# Reshaping a minibinder for a Prevotella DUF6108 family protein

The target is a DUF6108 family protein from Prevotella: MANAQEGLAVNNIFQQYGHSKGCKMVVMKNTKLRGFHLIIYKSLTYPDKYAADINTHLKTDRRAAKKIREVIDNGSIASGYYMMPPHANGINRYVLFSHTSKGKGAVIYIEDELSPEDIMTICYTKRGW

The starting binder is: NKIQIKVEEKDDIVYIYIRDKDGNEFTITFSFDGGSRKIRRLVKKIKRKVYNSSDDGPLLILLYFLLL

Computed backbone of the complex, before any changes:
């Protein structure tokens, strides 16, 4: 499925920062993770200097999102898990992010046929990943 | 299924293209401003994880992302 992130500002994050210094990007397609099928998985870690711009893109996408989980620390969002409006074909789209204590941030985009609960199961048991 | 790993370096960007034993396809991209020795050590670590991974290969890649 080409261009799975069409219509989302998170696409700009991966396009702009996927090859930037200090960033690490992982892309997986049609992958099984803990028995769950993911159509696409993209993740990016980034240094603090890109956080403001990346947060702007995340803020844009959050306006249309169903907020599954947020963790607030000192009045700001430390991590978030959002379900975006699905594709017209019914494929679900998820955005997750966190700011680590080491000054790095991380953004994850997932496209699949899974429910929000299945994604929560994957993320809730992440200390094994 | 045969494991395939291709490593390219261009303009201080390392691209690692992986097809694991289960047929899962990965692309790992990172910028690197250290010497070639650091690049080779990281690539070697990733290769070891891919070759030695169980059915949790994708999970192992996610662990690198989340822990690094």
């Amino acid at each position: 499925m080409a261009n799975a992130q069409e219509g989302l500002a998170v696409n700009n994050i991966f396009q702009q920062y996927g090859h930037s210094k200090g960033c690490k990007m992982v892309v997986m397609k049609n992958t099984k993770l803990r028995g769950f099928h993911l159509i696409i998985y993209k993740s990016l870690t980034y240094p603090d200097k890109y956080a403001a711009d990346i947060n702007t893109h995340l803020k844009t996408d959050r306006r249309a999102a169903k907020k599954i989980r947020e963790v607030i620390d000192n009045g700001s969002i430390a991590s978030g898990y959002y379900m975006m409006p699905p594709h017209a074909n019914g494929i679900n789209r998820y955005v997750l992010f966190s700011h680590t204590s080491k000054g790095k941030g991380a953004v994850i985009y997932i496209e699949d046929e899974l429910s929000p609960e299945d994604i929560m199961t994957i993320c809730y048991t992440k200390r094994g990943w | 299924n045969k494991i395939q790993i291709k490593v390219e370096e261009k303009d201080d960007i390392v691209y690692i293209y992986i097809r694991d034993k289960d047929g899962n396809e990965f692309t790992i991209t990172f910028s690197f401003d250290g010497g070639s020795r650091k690049i080779r050590r990281l690539v070697k670590k990733i290769k070891r994880k891919v070759y030695n991974s169980s059915d949790d290969g994708p999970l192992l890649i996610l662990l690198y992302f989340l822990l690094l």

All structures and changes in binding described here are computed predictions, not laboratory measurements.

## The binder's third strand and its neighbours

T29->I + L60->F + I61->Y is predicted to leave the binder about as potent as the parent sequence, meaning the best design so far. On the third strand, I29 keeps threonine's contacts with target H19 and M25, including a backbone hydrogen bond to M25. The pose shifts, and second-helix positions 60 and 61 now reach target K126 and, faintly, R127. Only improvements are carried forward, so the parent sequence stays.

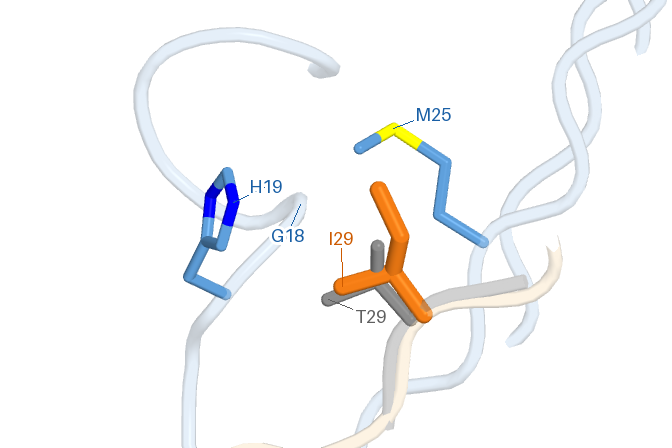
T29->I near target H19 and M25, with the old side chain gray, the new one orange and target residues blue. Here and below, any dashes link polar atoms that lie close in one sampled model; the text goes by what most predictions agree on, which may be fewer bonds.

The F26->H + T29->P + L68->Q mutant's predicted affinity falls sharply. In the parent sequence, F26 lies against target M28 and L68 against target K24, but the mutant cannot be placed reliably. Proline lacks a backbone NH, so it plausibly disrupts strand pairing with target M25.

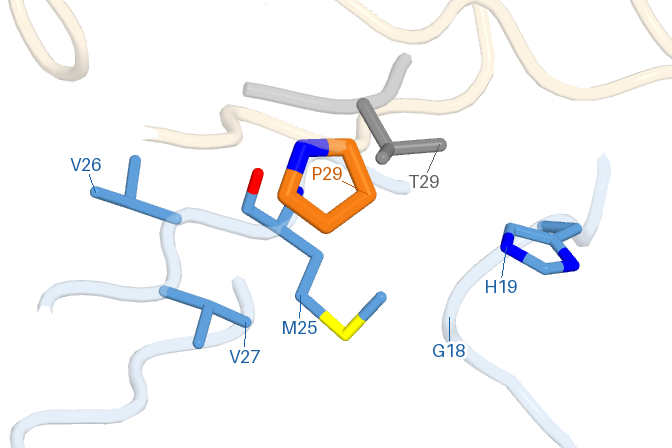
T29->P laid onto the earlier pose, near target H19, M25 and V27.

The I13->H + N24->S + T27->Y + F65->N mutant is expected to bind far less strongly. Binder I13 originally touches target H19, N24 touches target T31, and T27 pairs its backbone with target V27. The new pose is uncertain, and no single replacement can be blamed.

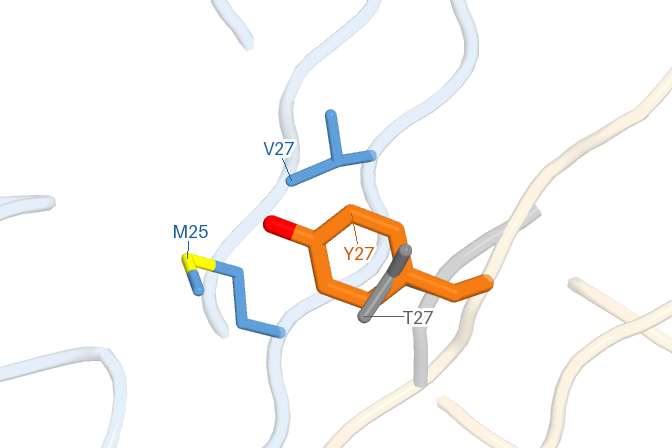
T27->Y beside target M25 and V27.

F26->Y + T29->A + D33->R + L66->I may render the binder less potent, according to the prediction. No dependable pose emerges. Alanine would cover less of target H19 and M25 than threonine does, and arginine would bring positive charge near target K21, so either could contribute.

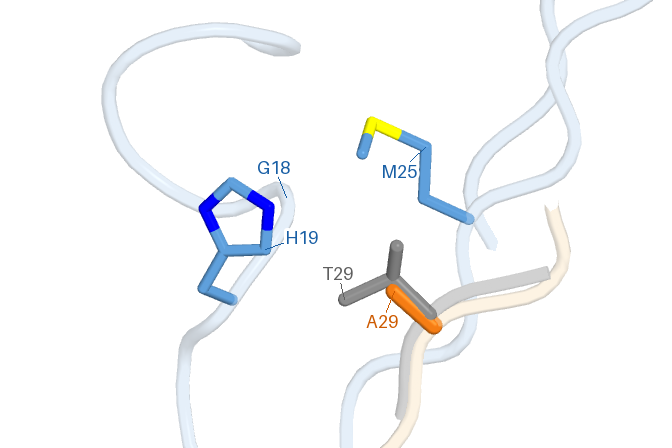
T29->A beside target G18, H19 and M25.

With I28->M + F30->L + S31->Q, computed affinity drops steeply. Binder I28 and F30 originally rest on target V26 and K24, while S31 hydrogen-bonds to the backbone of target S20, K21 and G22. Glutamine may be too long for that loop, though the mutant's placement is unresolved.

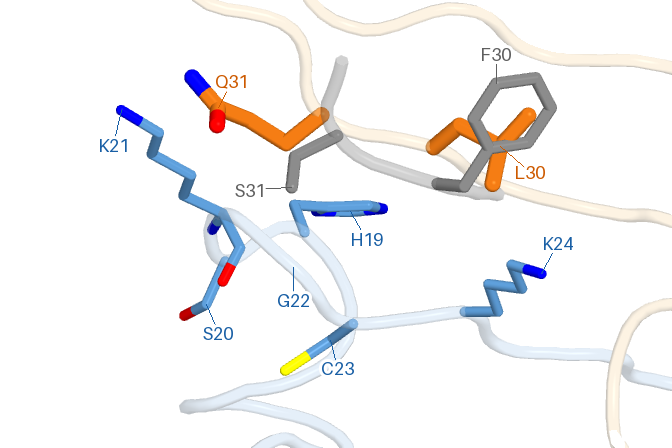
S31->Q + F30->L along target H19 through K24.

## The second helix and the loops

The I13->T + F30->I + L62->Y + L63->I mutant is predicted to bind less strongly. In the parent sequence, the two helix leucines meet target Y41 and W129. Reshaping them along with two strand contacts may spoil the fit, but there is no trustworthy pose to confirm it.

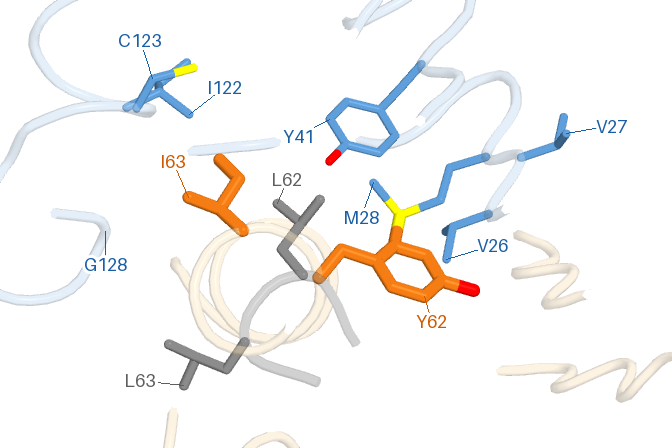
L62->Y + L63->I near target M28, Y41 and I122.

G57->E alone is expected to make the binder less potent. This loop glycine has no stable target contact and the mutant's pose is uncertain, so contacts do not explain the loss.

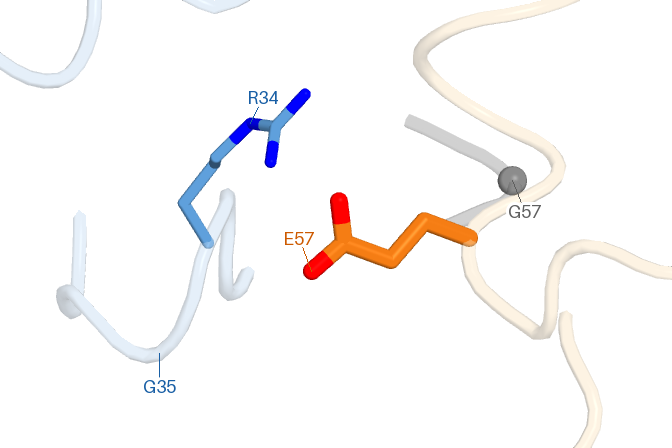
G57->E near target R34 and G35.

The I13->M + D33->Y + L63->Q + L68->Y mutant's modelled affinity decreases. Polar glutamine replaces a leucine lying against target W129, and bulkier tyrosine replaces the one beside target K24. Either might disturb packing, although the new arrangement is unclear.

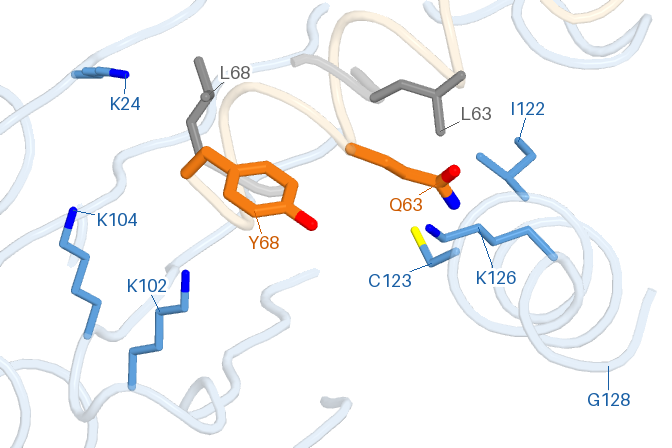
L68->Y + L63->Q near target K24, K104, I122 and K126.

## Side chains along the paired strands

The N24->Y + F26->E + I28->V mutant is predicted to bind much more weakly. These third-strand positions originally meet target T31, M28 and V26, respectively. No reliable pose results, but charged glutamate seems a poor substitute for an aromatic ring against methionine.

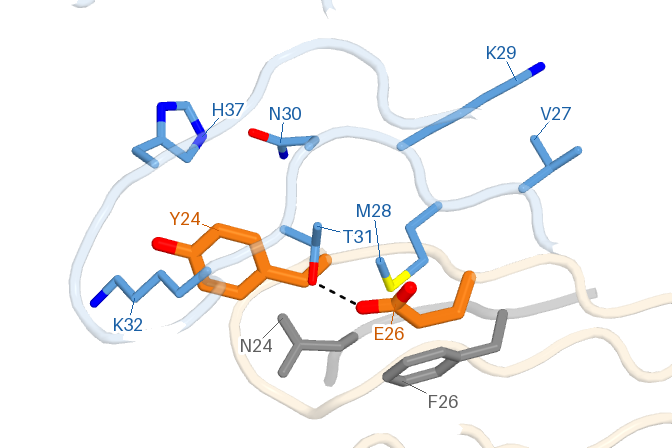
N24->Y + F26->E near target M28 and T31.

I13->E + Y15->L + T27->S + D33->E is computed to render the binder less potent. Second-strand I13 and Y15 both lean on target H19 in the parent sequence. Replacing both may uncover that histidine, though the mutant's contacts cannot be established.

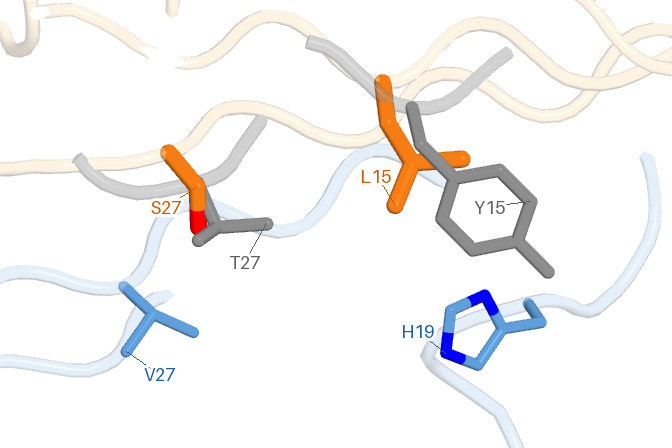
T27->S + Y15->L beside target H19 and V27.

The F26->Y + T29->I + F30->L mutant's predicted affinity increases, and it becomes the parent sequence. Each position keeps its target partners: M28 for binder Y26, H19 and M25 for binder I29, and K24 for binder L30. Binder S31 gains hydrogen bonds to the backbone of target H19 and G22, suggesting a better seated strand. All three replacements appear separately in earlier mutants that do not improve, so a discarded combination need not condemn its parts.

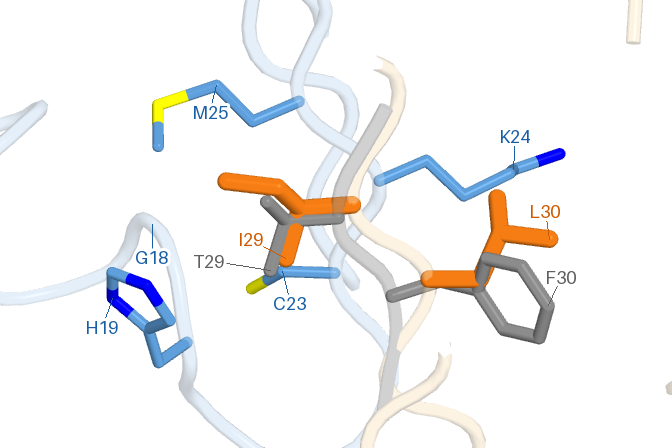
T29->I + F30->L beside target H19, K24 and M25.

The Y26->K + I29->V + L66->F mutant is expected to bind far less strongly than this new parent sequence. It removes the ring beside target M28, trims the side chain over target H19 and M25, and enlarges a helix residue touching target I108 and W129. With the pose in doubt, any of these could be responsible.

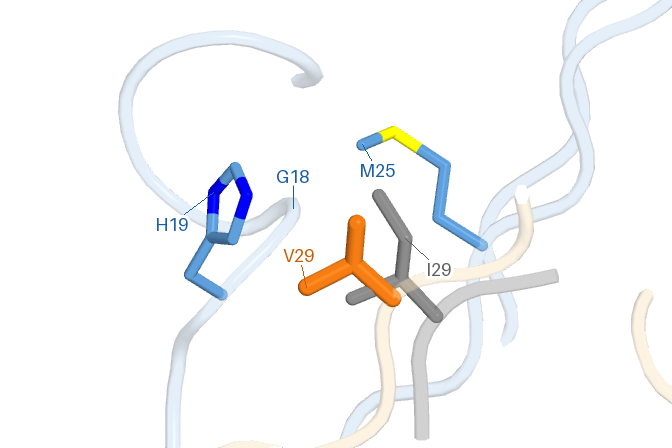
I29->V laid onto the earlier pose, near target H19 and M25.

F32->R is predicted to leave potency about equal, and is not kept. This loop phenylalanine only grazes target K21 and G22, and arginine likewise just brushes target K21, while binder S31 swaps hydrogen-bond partners. Such a peripheral position apparently tolerates very different chemistry.

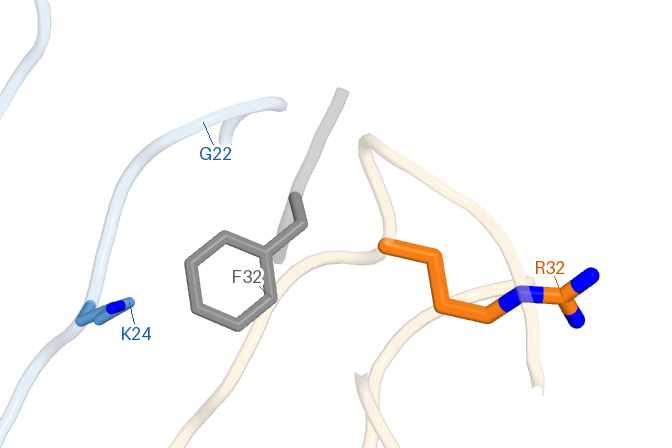
F32->R near target G22 and K24.

For I13->L + E25->D + L30->Q, computed affinity decreases greatly. Binder E25 has only a glancing contact with target K29, whereas I13 and L30 sit against target H19 and K24. The mutant has no clear pose, but glutamine may suit the hydrocarbon stem of that lysine less well than leucine.

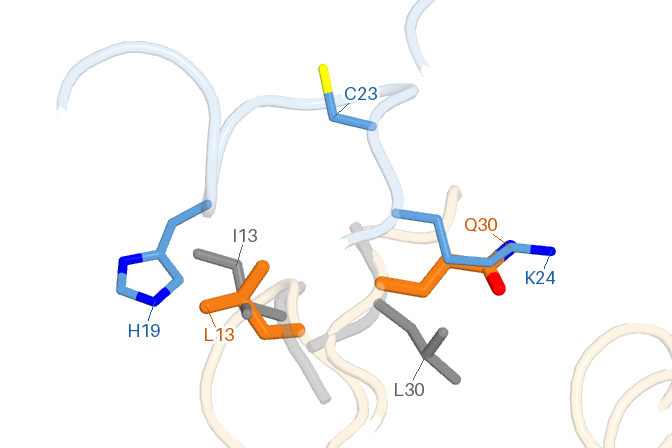
L30->Q + I13->L near target H19, C23 and K24.

## The loops and the helix face

The I13->L + D33->N + D56->E mutant is modelled as binding far more weakly. It reshapes the contact with target H19, removes a negative charge beside target K21 and lengthens an acid near target R34. Its placement is unreliable, and the old contacts do not explain why such mild replacements cost so much.

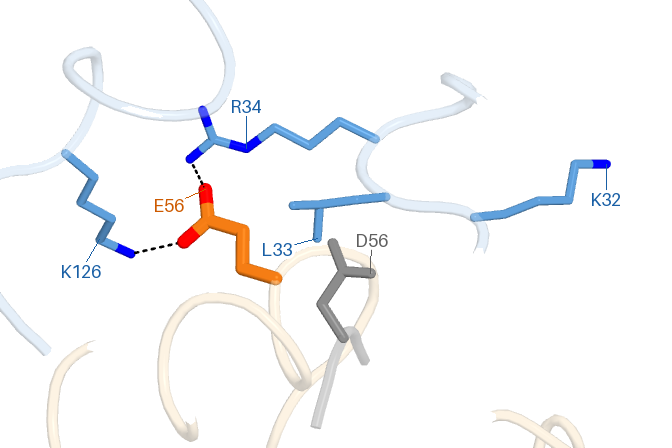
D56->E near target K32, L33 and R34.

I28->M + F65->W + L68->A may, by prediction, make the binder less potent. The pose shifts, with binder M28 still against target V26. Binder F65 rests on target K24 and V26, but its replacement only skims K24, and binder A68 makes just a faint contact with target T100. The larger ring apparently buys no extra packing.

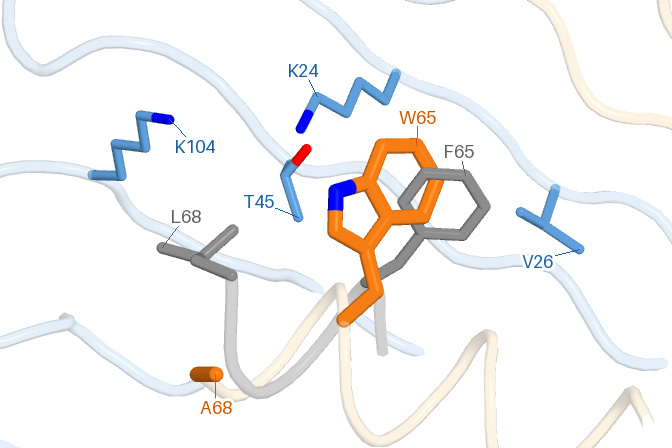
F65->W + L68->A near target K24, V26, T45 and K104.

The D33->E + G57->E + I61->Y + Y64->M mutant's predicted affinity rises, and all four replacements enter the parent sequence. Binder E33 keeps the contact with target K21 and adds a salt bridge to target K49, plausibly through its longer reach. Where Y64 has no lasting contact, flexible M64 settles against a largely nonpolar patch of target M28, Y41 and I122.

The pose shifts, bringing binder Y26 to target T31 and binder L60 to target T31 and L33. Binder Y61 only brushes target I122, and E57 has no steady partner. Since G57->E alone is unfavorable in the starting design, it may be a passenger here or depend on the new pose.

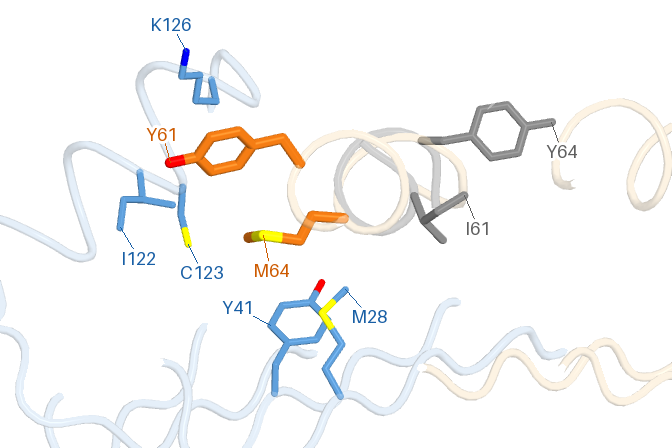
Y64->M + I61->Y near target M28, Y41 and I122, with the old binder laid onto the new pose.

The L60->A mutant is predicted to bind more strongly, and becomes the parent sequence. Leucine at this helix position touches target M28, T31, L33 and L38, whereas alanine keeps only M28. Binder L67 also loses target V26. Lost contacts do not explain a gain, but one inference is that leucine crowds this spot and alanine lets the helix settle.

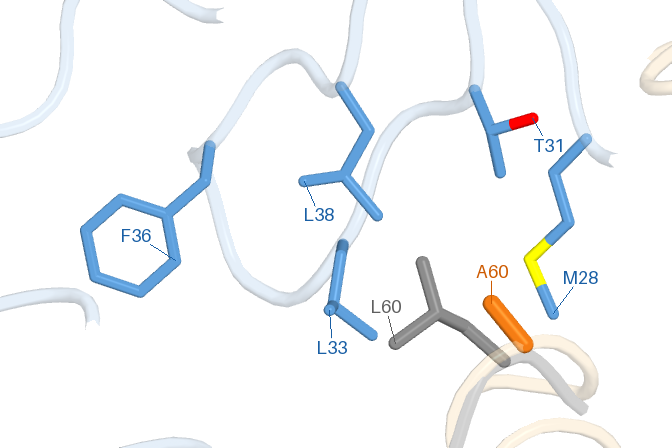
L60->A among target M28, T31, L33 and L38.

## The strand beside target K24

L30->A is expected to render the binder less potent, so leucine stays. Alanine still touches target K24, but binder E33 loses its salt bridge to target K49 and A60 leaves target M28. Although other contacts form, such as binder L67 with target V26, leucine's bulk may help hold the more favorable pose.

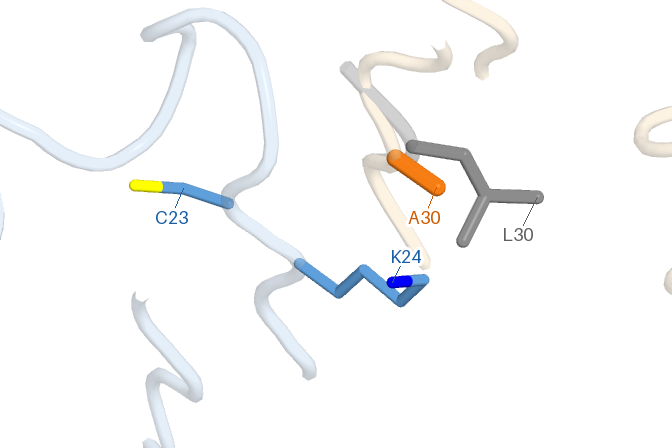
L30->A beside target C23 and K24.

## The whole interface

The best design carries F26->Y + T29->I + F30->L + D33->E + G57->E + L60->A + I61->Y + Y64->M. It is predicted to bind far more strongly than the start, with a confidently modelled interface.

Its sequence is: NKIQIKVEEKDDIVYIYIRDKDGNEYTIILSFEGGSRKIRRLVKKIKRKVYNSSDDEPLAYLLMFLLL

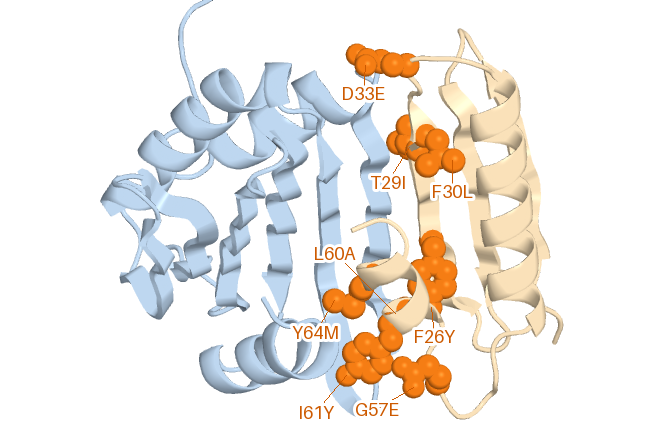
The final complex, with the target pale blue, the binder pale orange and side chains that differ from the start as orange spheres.

The predictions favor a binder strand that pairs with the target's backbone, joining binder positions 27, 29 and 31 to target V27, M25, and G22 and C23. Along it, they favor an aromatic ring at 26 against target M28, isoleucine or threonine at 29, a substantial hydrophobic residue at 30 against target K24, and small serine at 31. Binder I13 and Y15 help cover target H19.

On the second helix, the favored pattern is small A60 and flexible, nonpolar M64 around target M28, with Y61 now reaching target L33, R34, I122 and K126. In the binder's loops, E33 and E57 form salt bridges to target K49 and R34 in the final model. Only L60->A shows its benefit as a lone replacement; the others are supported as groups.

The predictions argue against shrinking binder position 30 to alanine. Less certainly, because these come in combinations, they disfavor proline in the pairing strand, charge at 26, glutamine at 30 or 31, and replacing I13.